User: The target is a ricin-type beta-trefoil lectin domain protein from Nonomuraea, and the binder is a nanobody.

Target sequence: MSRRAKIAKVALTATVLAALTPTAPALADSGYVIKNVSTLMCLTIGGDSSTRRMGNIARTWECQPGLQGYLWNRTARSQLASADFHGKLCIDAPKGPLVLVRRCGSDLKHQRLTFSTIKTNYGDWFLIKWTGLSPATCLNSNDKGQVFGSRCDPGSTNQNWTLGPRVRVGK

Starting nanobody: EVQLVESGGGLVQAGGSLRLSCVASGINASLIIAAWYRQPPGNERDWVATIGIDRIRYADSVKGRFTVSRDNAKNTLYLQMNSLEPEDTATYYCWDWYRNIWGQGTLVTVSS

Predicted starting complex, target first:
């Protein structure tokens, strides 16, 4: 009998979870900037760009280094959590038109997201989709800085996102 | 190992003009999406303009006075600054949007 099944199961599952785990807790004060391809703005916890005040909704604003609320990590439960709030606030699906930022929960289907890669001549872009919503719903943003869910359309650059390198909070 | 180098800063009278350059160098150094930021003395870094694949965005404070352009053959980003005001005094930085890397900056001083 081949050993492949035993090694593949243990190595693959553990490696994937371990890779996600060290990036978040080992770099607790770091995360990724998430950029909208169409608007050229960055995903943030809502606020006024001039005052950097925080709210409980998702927005996009001009990408500025060192701003609070701009850094994100994926949790082991596939949530998108704010590094600036120690992984305690997560992107949540809307009940109305706007995407909320709420306390990260363990059983909330509205907080689980997948990042599907879109290969382009300009690099990798991502479609960010809620796994637990029907119909299929993807993260979207517009020129007014509103962040909302819409039917997934990988061809819409308003639903295409890029990741920056990991950045330390306050840098 | 891409590096960004800004140049073209200096002293200019109010109402004058300057053109800043940002040259990307290194292996595969292309500026596909890039931005200009500025840091006034004693203040935080402010966004000025971003050039993407098919659009350009400007901060309201510079619209109509500043123009961003890119020369892909030279891996160079430009900022043409016209009708300069003393409030435009700052160190100007180039930012590679994709790679999240910064240049060292070039100082612009606008005197009244």

Where is the site?

Model: It spans the target's K35 to M41, E62 to P65, Y122, W125, D143, T162 and P165, mixing strands and loops. Both chains are numbered sequentially, without an antibody scheme. All structures and binding effects here are computed, not measured. Each trial mutates the parent, the best nanobody so far.

User: In CDR3, W97 hydrogen-bonds through its backbone to the target's K35 and lies against N36, L40 and T162. Y98 also meets T162. Is the W97F, Y98F variant predicted to bind worse than the parent?

Model: Yes, worse. F98 adds the target's Y122, but F97 loses N36 and T162, so the smaller ring may fill this surface less well here.

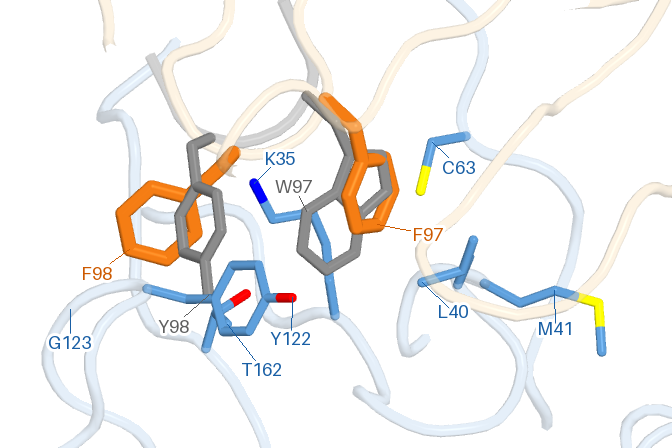
W97F and Y98F near the target's K35, L40, Y122 and T162, with old side chains gray, new ones orange and target residues blue. The close-ups each come from a single predicted structure, whose polar contacts are dashed; a bond that most other predictions lack is treated as absent in the text.

User: CDR3's N100 rests on the target's P165. Would W97F with N100D be expected to raise or lower binding?

Model: Raise it, most likely, so this becomes the parent. The binder shifts, and F97 keeps the tryptophan's contacts while adding the target's V37. D100 stays on P165, and its charge may suit nearby K35, though neither mutation is tested alone.

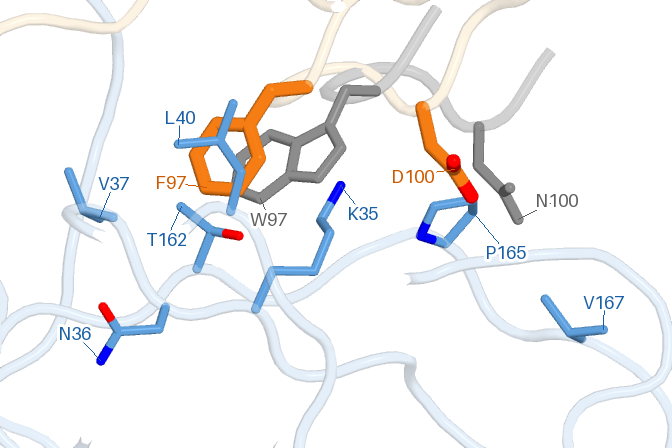
W97F and N100D beside the target's K35, V37, L40 and P165.

User: CDR2's R57 now hydrogen-bonds to the target's T39 backbone, and F97 covers V37 and L40. For R57S with F97E, is predicted binding stronger or weaker?

Model: Much weaker, with no reliable placement. Glutamate probably suits that hydrophobic patch poorly, and serine lacks arginine's reach.

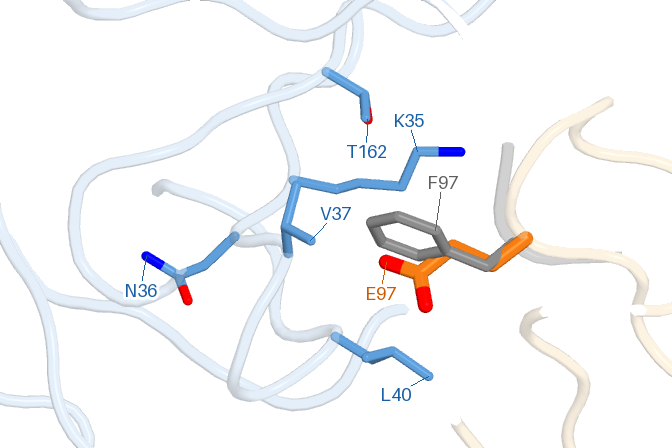
F97E overlaid on the parent's pose, near the target's K35, V37 and L40.

User: Y98 touches the target's G123, D124 and T162, bonding to D124's backbone. If Y98H and R57K were made, would you expect a stronger or weaker binder?

Model: Far weaker. K57 trades the target's T39 for a salt bridge with D143, and H98 hydrogen-bonds to Y122 and W125 instead. These new bonds apparently cannot replace the old arrangement.

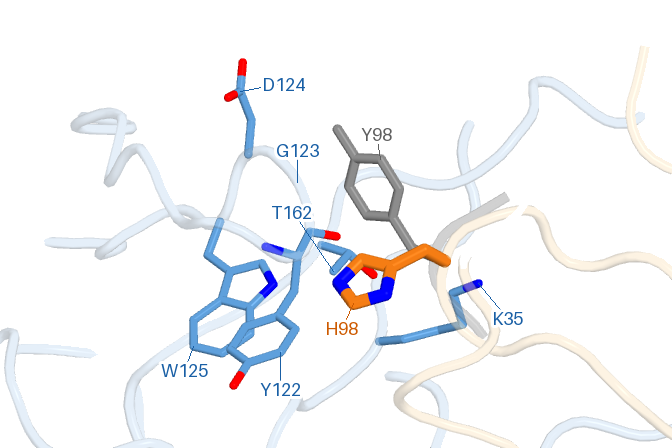
Y98H among the target's Y122, D124, W125 and T162.

User: CDR2's R55 hydrogen-bonds to the target's S38 and pairs with D143. Tell me what R55W with R57N does to predicted affinity.

Model: Lowers it sharply, leaving no dependable pose. Both long, positive side chains are gone, and neither replacement can form a salt bridge with the target's D143.

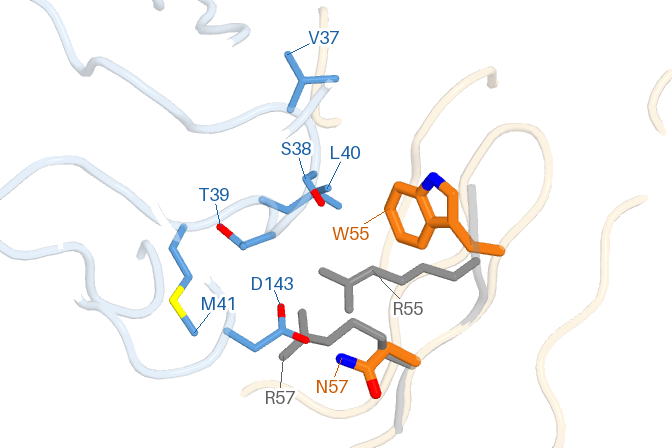
R55W and R57N overlaid on the parent's pose, near the target's S38, T39 and D143.

User: Would R55S with D100W, changing the residues at the target's D143 and P165, be a predicted step backward?

Model: Yes, modelled binding worsens greatly, and the placement is uncertain. Losing R55's salt bridge is a plausible cause, though the bulky tryptophan may contribute.

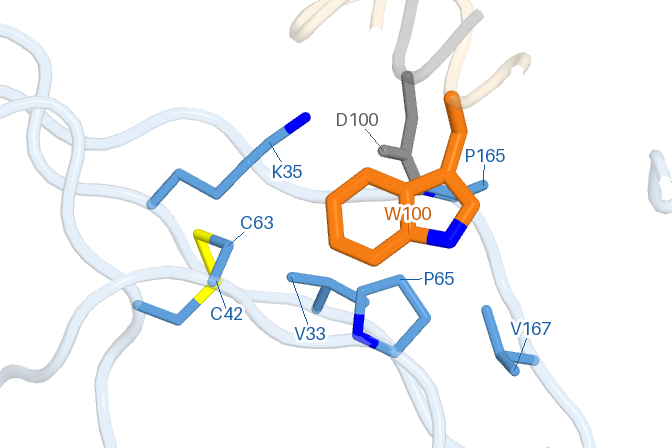
D100W near the target's K35 and P165.

User: CDR1's A34 grazes the target's L40, and D100 sits on P165. Is A34S with D100E predicted to bind worse?

Model: Yes, far worse. E100 gains the target's V33 and a salt bridge to K35, but S34 makes no lasting contact. The binder shifts, and its L31, I33 and D54 each lose a contact, perhaps outweighing the gain.

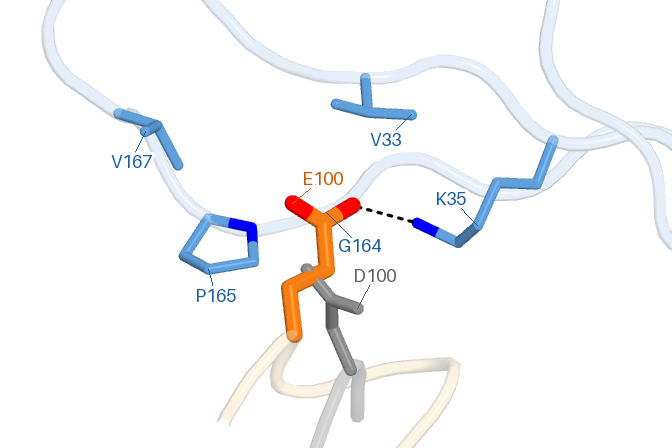
D100E beside the target's V33, K35 and P165.

User: CDR1's S30 brushes the target's Y122, and Y98 bonds to D124. Should S30N with Y98F raise or lower binding?

Model: Lower it considerably, most likely. N30 has no consistent partner. F98 moves to the target's Y122 and W125, giving up the hydrogen bond, and the same three binder residues lose contacts. The ring's new position seems poor compensation in this parent.

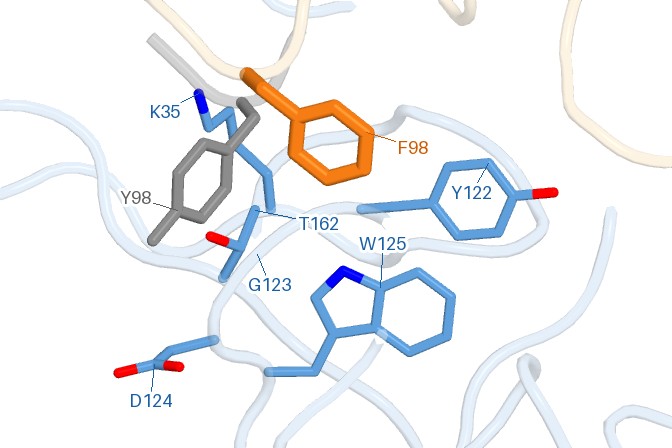
Y98F near the target's Y122, D124 and W125.

User: Take S30M with R55H, at the target's Y122 and at S38 and D143 respectively. Stronger or weaker, as modelled?

Model: Much weaker, without a trustworthy pose. Histidine is shorter than arginine and mostly neutral, so it probably cannot hold the target's D143.

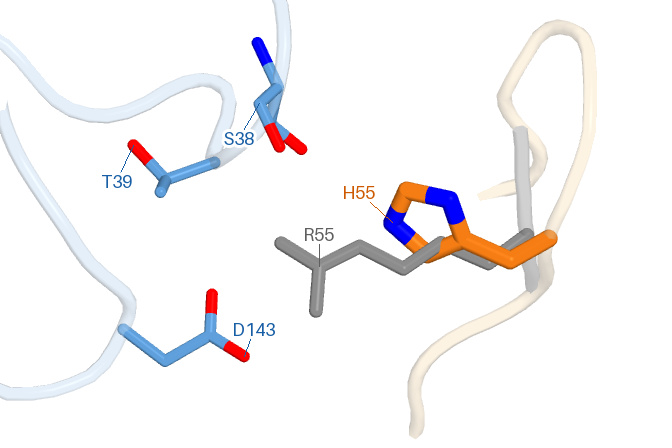
R55H overlaid on the parent's pose, near the target's S38, T39 and D143.

User: CDR1's I33 contacts the target's L40 and Y122, while CDR3's R99 skims Y122. Would you expect I33S with R99Y to give a stronger or weaker binder?

Model: Far weaker, and no clear binding position emerges. The old contacts do not reveal which mutation is responsible.

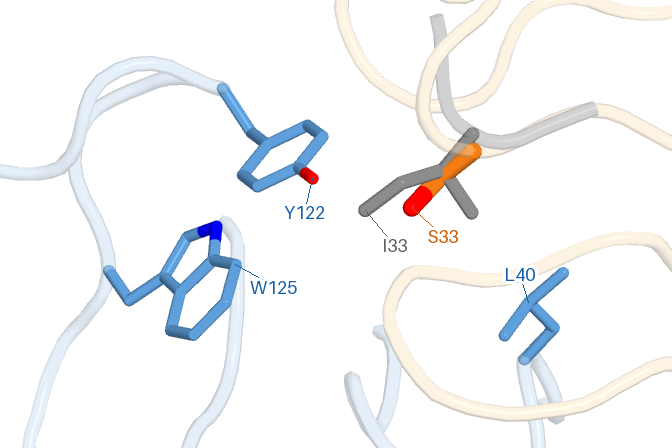
I33S overlaid on the parent's pose, near the target's L40, Y122 and W125.

User: CDR1's L31 leans on the target's N121. Tell me what L31H with R99W does to computed affinity.

Model: Lowers it greatly, with no credible pose. Both trials placing an aromatic at binder position 99 fare badly, hinting that it is unwelcome, though each includes another mutation.

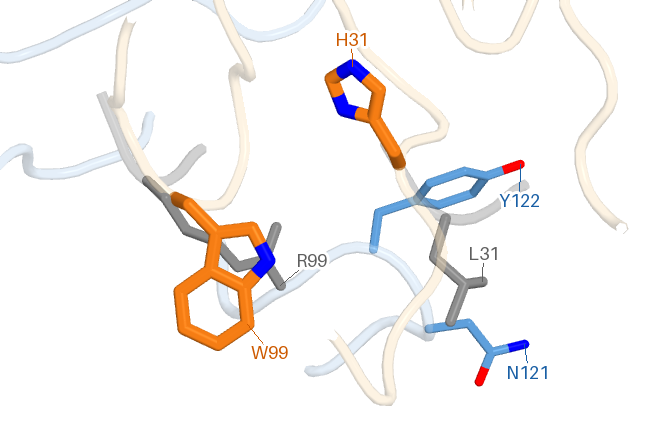
L31H and R99W overlaid on the parent's pose, beside the target's N121 and Y122.

User: I33 still touches the target's L40 and Y122, and Y98 still bonds to D124. Would I33G with Y98F be a predicted step backward?

Model: No, a step forward, and the new parent. G33 hardly meets the target, but the binder shifts and F98 settles against V37, L40, W125 and T162. The binder's R57 gains a salt bridge to the target's E62. Removing isoleucine plausibly makes room for the ring, which could explain why Y98F fares differently with I33 present.

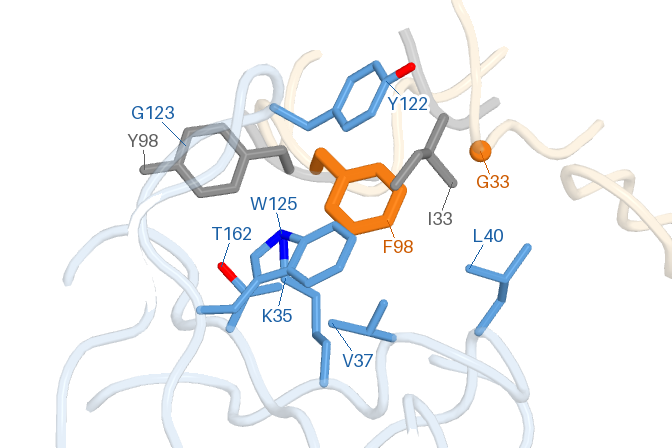
Y98F and I33G near the target's V37, L40, W125 and T162.

User: CDR1's N28 and A29 make no persistent target contact. Is the N28T, A29I variant predicted to bind worse?

Model: No, it's better, and both mutations carry forward. T28 stays uninvolved, while I29 reaches the target's N121 and Y122, and the binder's F98 also gains Y122. Fuller burial of that tyrosine is a likely reason.

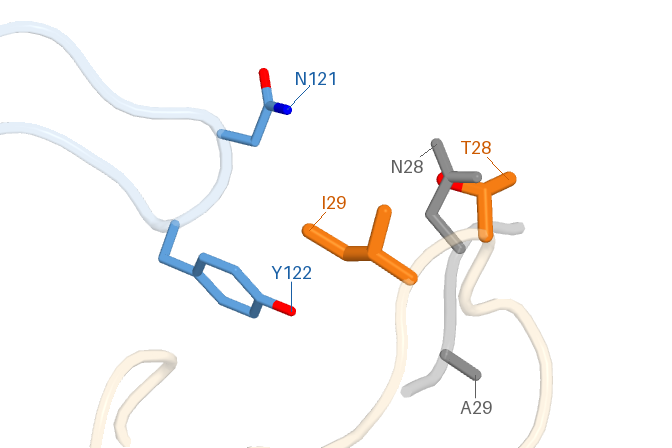
A29I and N28T by the target's N121 and Y122, with the old binder overlaid on the new pose.

User: CDR1's I32 touches the target's Y122, and F98 sits among V37, L40, Y122 and W125. Would I32V with F98Y be expected to raise or lower binding?

Model: Lower it, most likely. Both keep those contacts, and Y98 adds a hydrogen bond to the target's V37 backbone, so contacts alone don't explain it. Burying a hydroxyl or shortening the isoleucine may carry a cost.

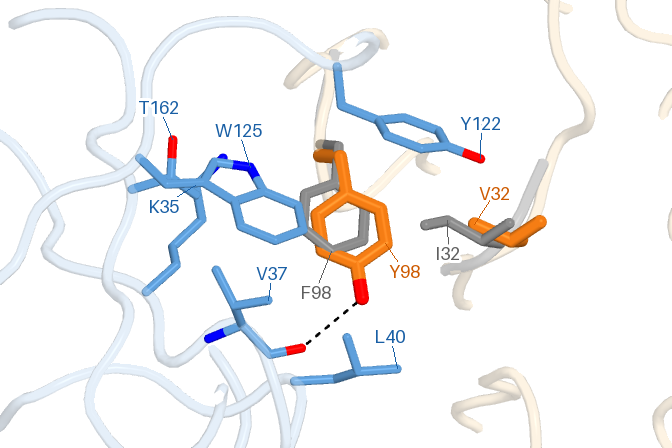
F98Y and I32V near the target's V37, L40, Y122 and W125.

User: CDR2's I51 and G52 only graze the target's L40. For I51Y with G52S, is predicted binding stronger or weaker?

Model: Much weaker. Y51 adds little, while S52 meets the target's L40 and bonds to S38's backbone. However, the binder's T50 and R57 lose hydrogen bonds to the target's E62 and L40, and F98 leaves L40. The added bulk may disturb a close fit.

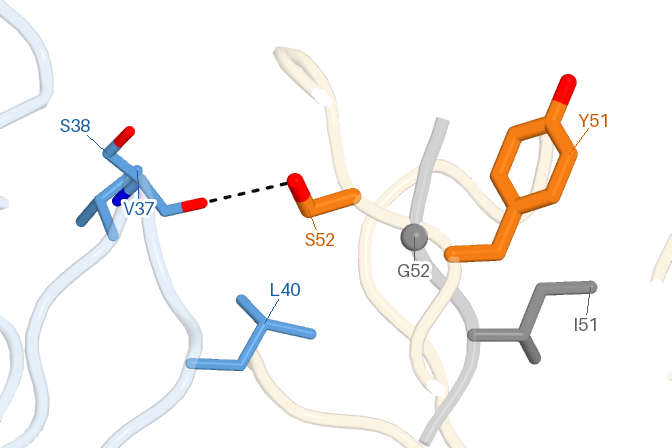
G52S and I51Y beside the target's V37, S38 and L40.

User: G52 lies near the target's L40, and R55 engages S38, T39 and D143. Would you expect G52Y with R55Y to give a stronger or weaker binder?

Model: Far weaker, with no convincing placement. The salt bridge is no longer possible, and a ring at binder position 52 probably crowds the interface.

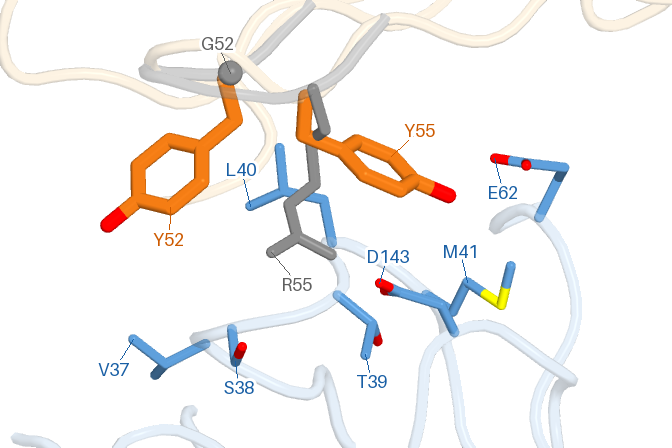
R55Y and G52Y overlaid on the parent's pose, near the target's S38, L40 and D143.

User: Which design is best overall, and what does this target want?

Model: The best carries N28T, A29I, I33G, W97F, Y98F and N100D. It is predicted to bind far better than the start, with a confidently modelled interface.

Final sequence: EVQLVESGGGLVQAGGSLRLSCVASGITISLIGAAWYRQPPGNERDWVATIGIDRIRYADSVKGRFTVSRDNAKNTLYLQMNSLEPEDTATYYCWDFFRDIWGQGTLVTVSS

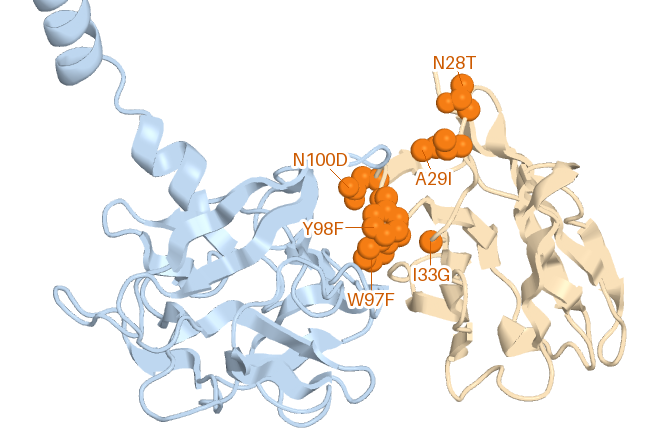
The final complex, with the target pale blue, the binder pale orange and changed side chains as orange spheres.

The predictions favor hydrophobic cover for the target's V37, L40, Y122 and W125, supplied by the binder's F97, F98, I29 and I32, with glycine at 33 apparently leaving room for F98. Around that core they favor matched charges: binder R55 with target D143, R57 with E62, and D100 with K35. Both arginines also hydrogen-bond to the target's backbone between S38 and L40, and the binder's Y37, W47 and W95 hold the target's E62 to Q64 loop.

They disfavor replacing either arginine, putting an acid at binder position 97, enlarging 52 or 100, and placing aromatics at 99. Since every trial pairs two mutations, these single-position lessons remain inferences.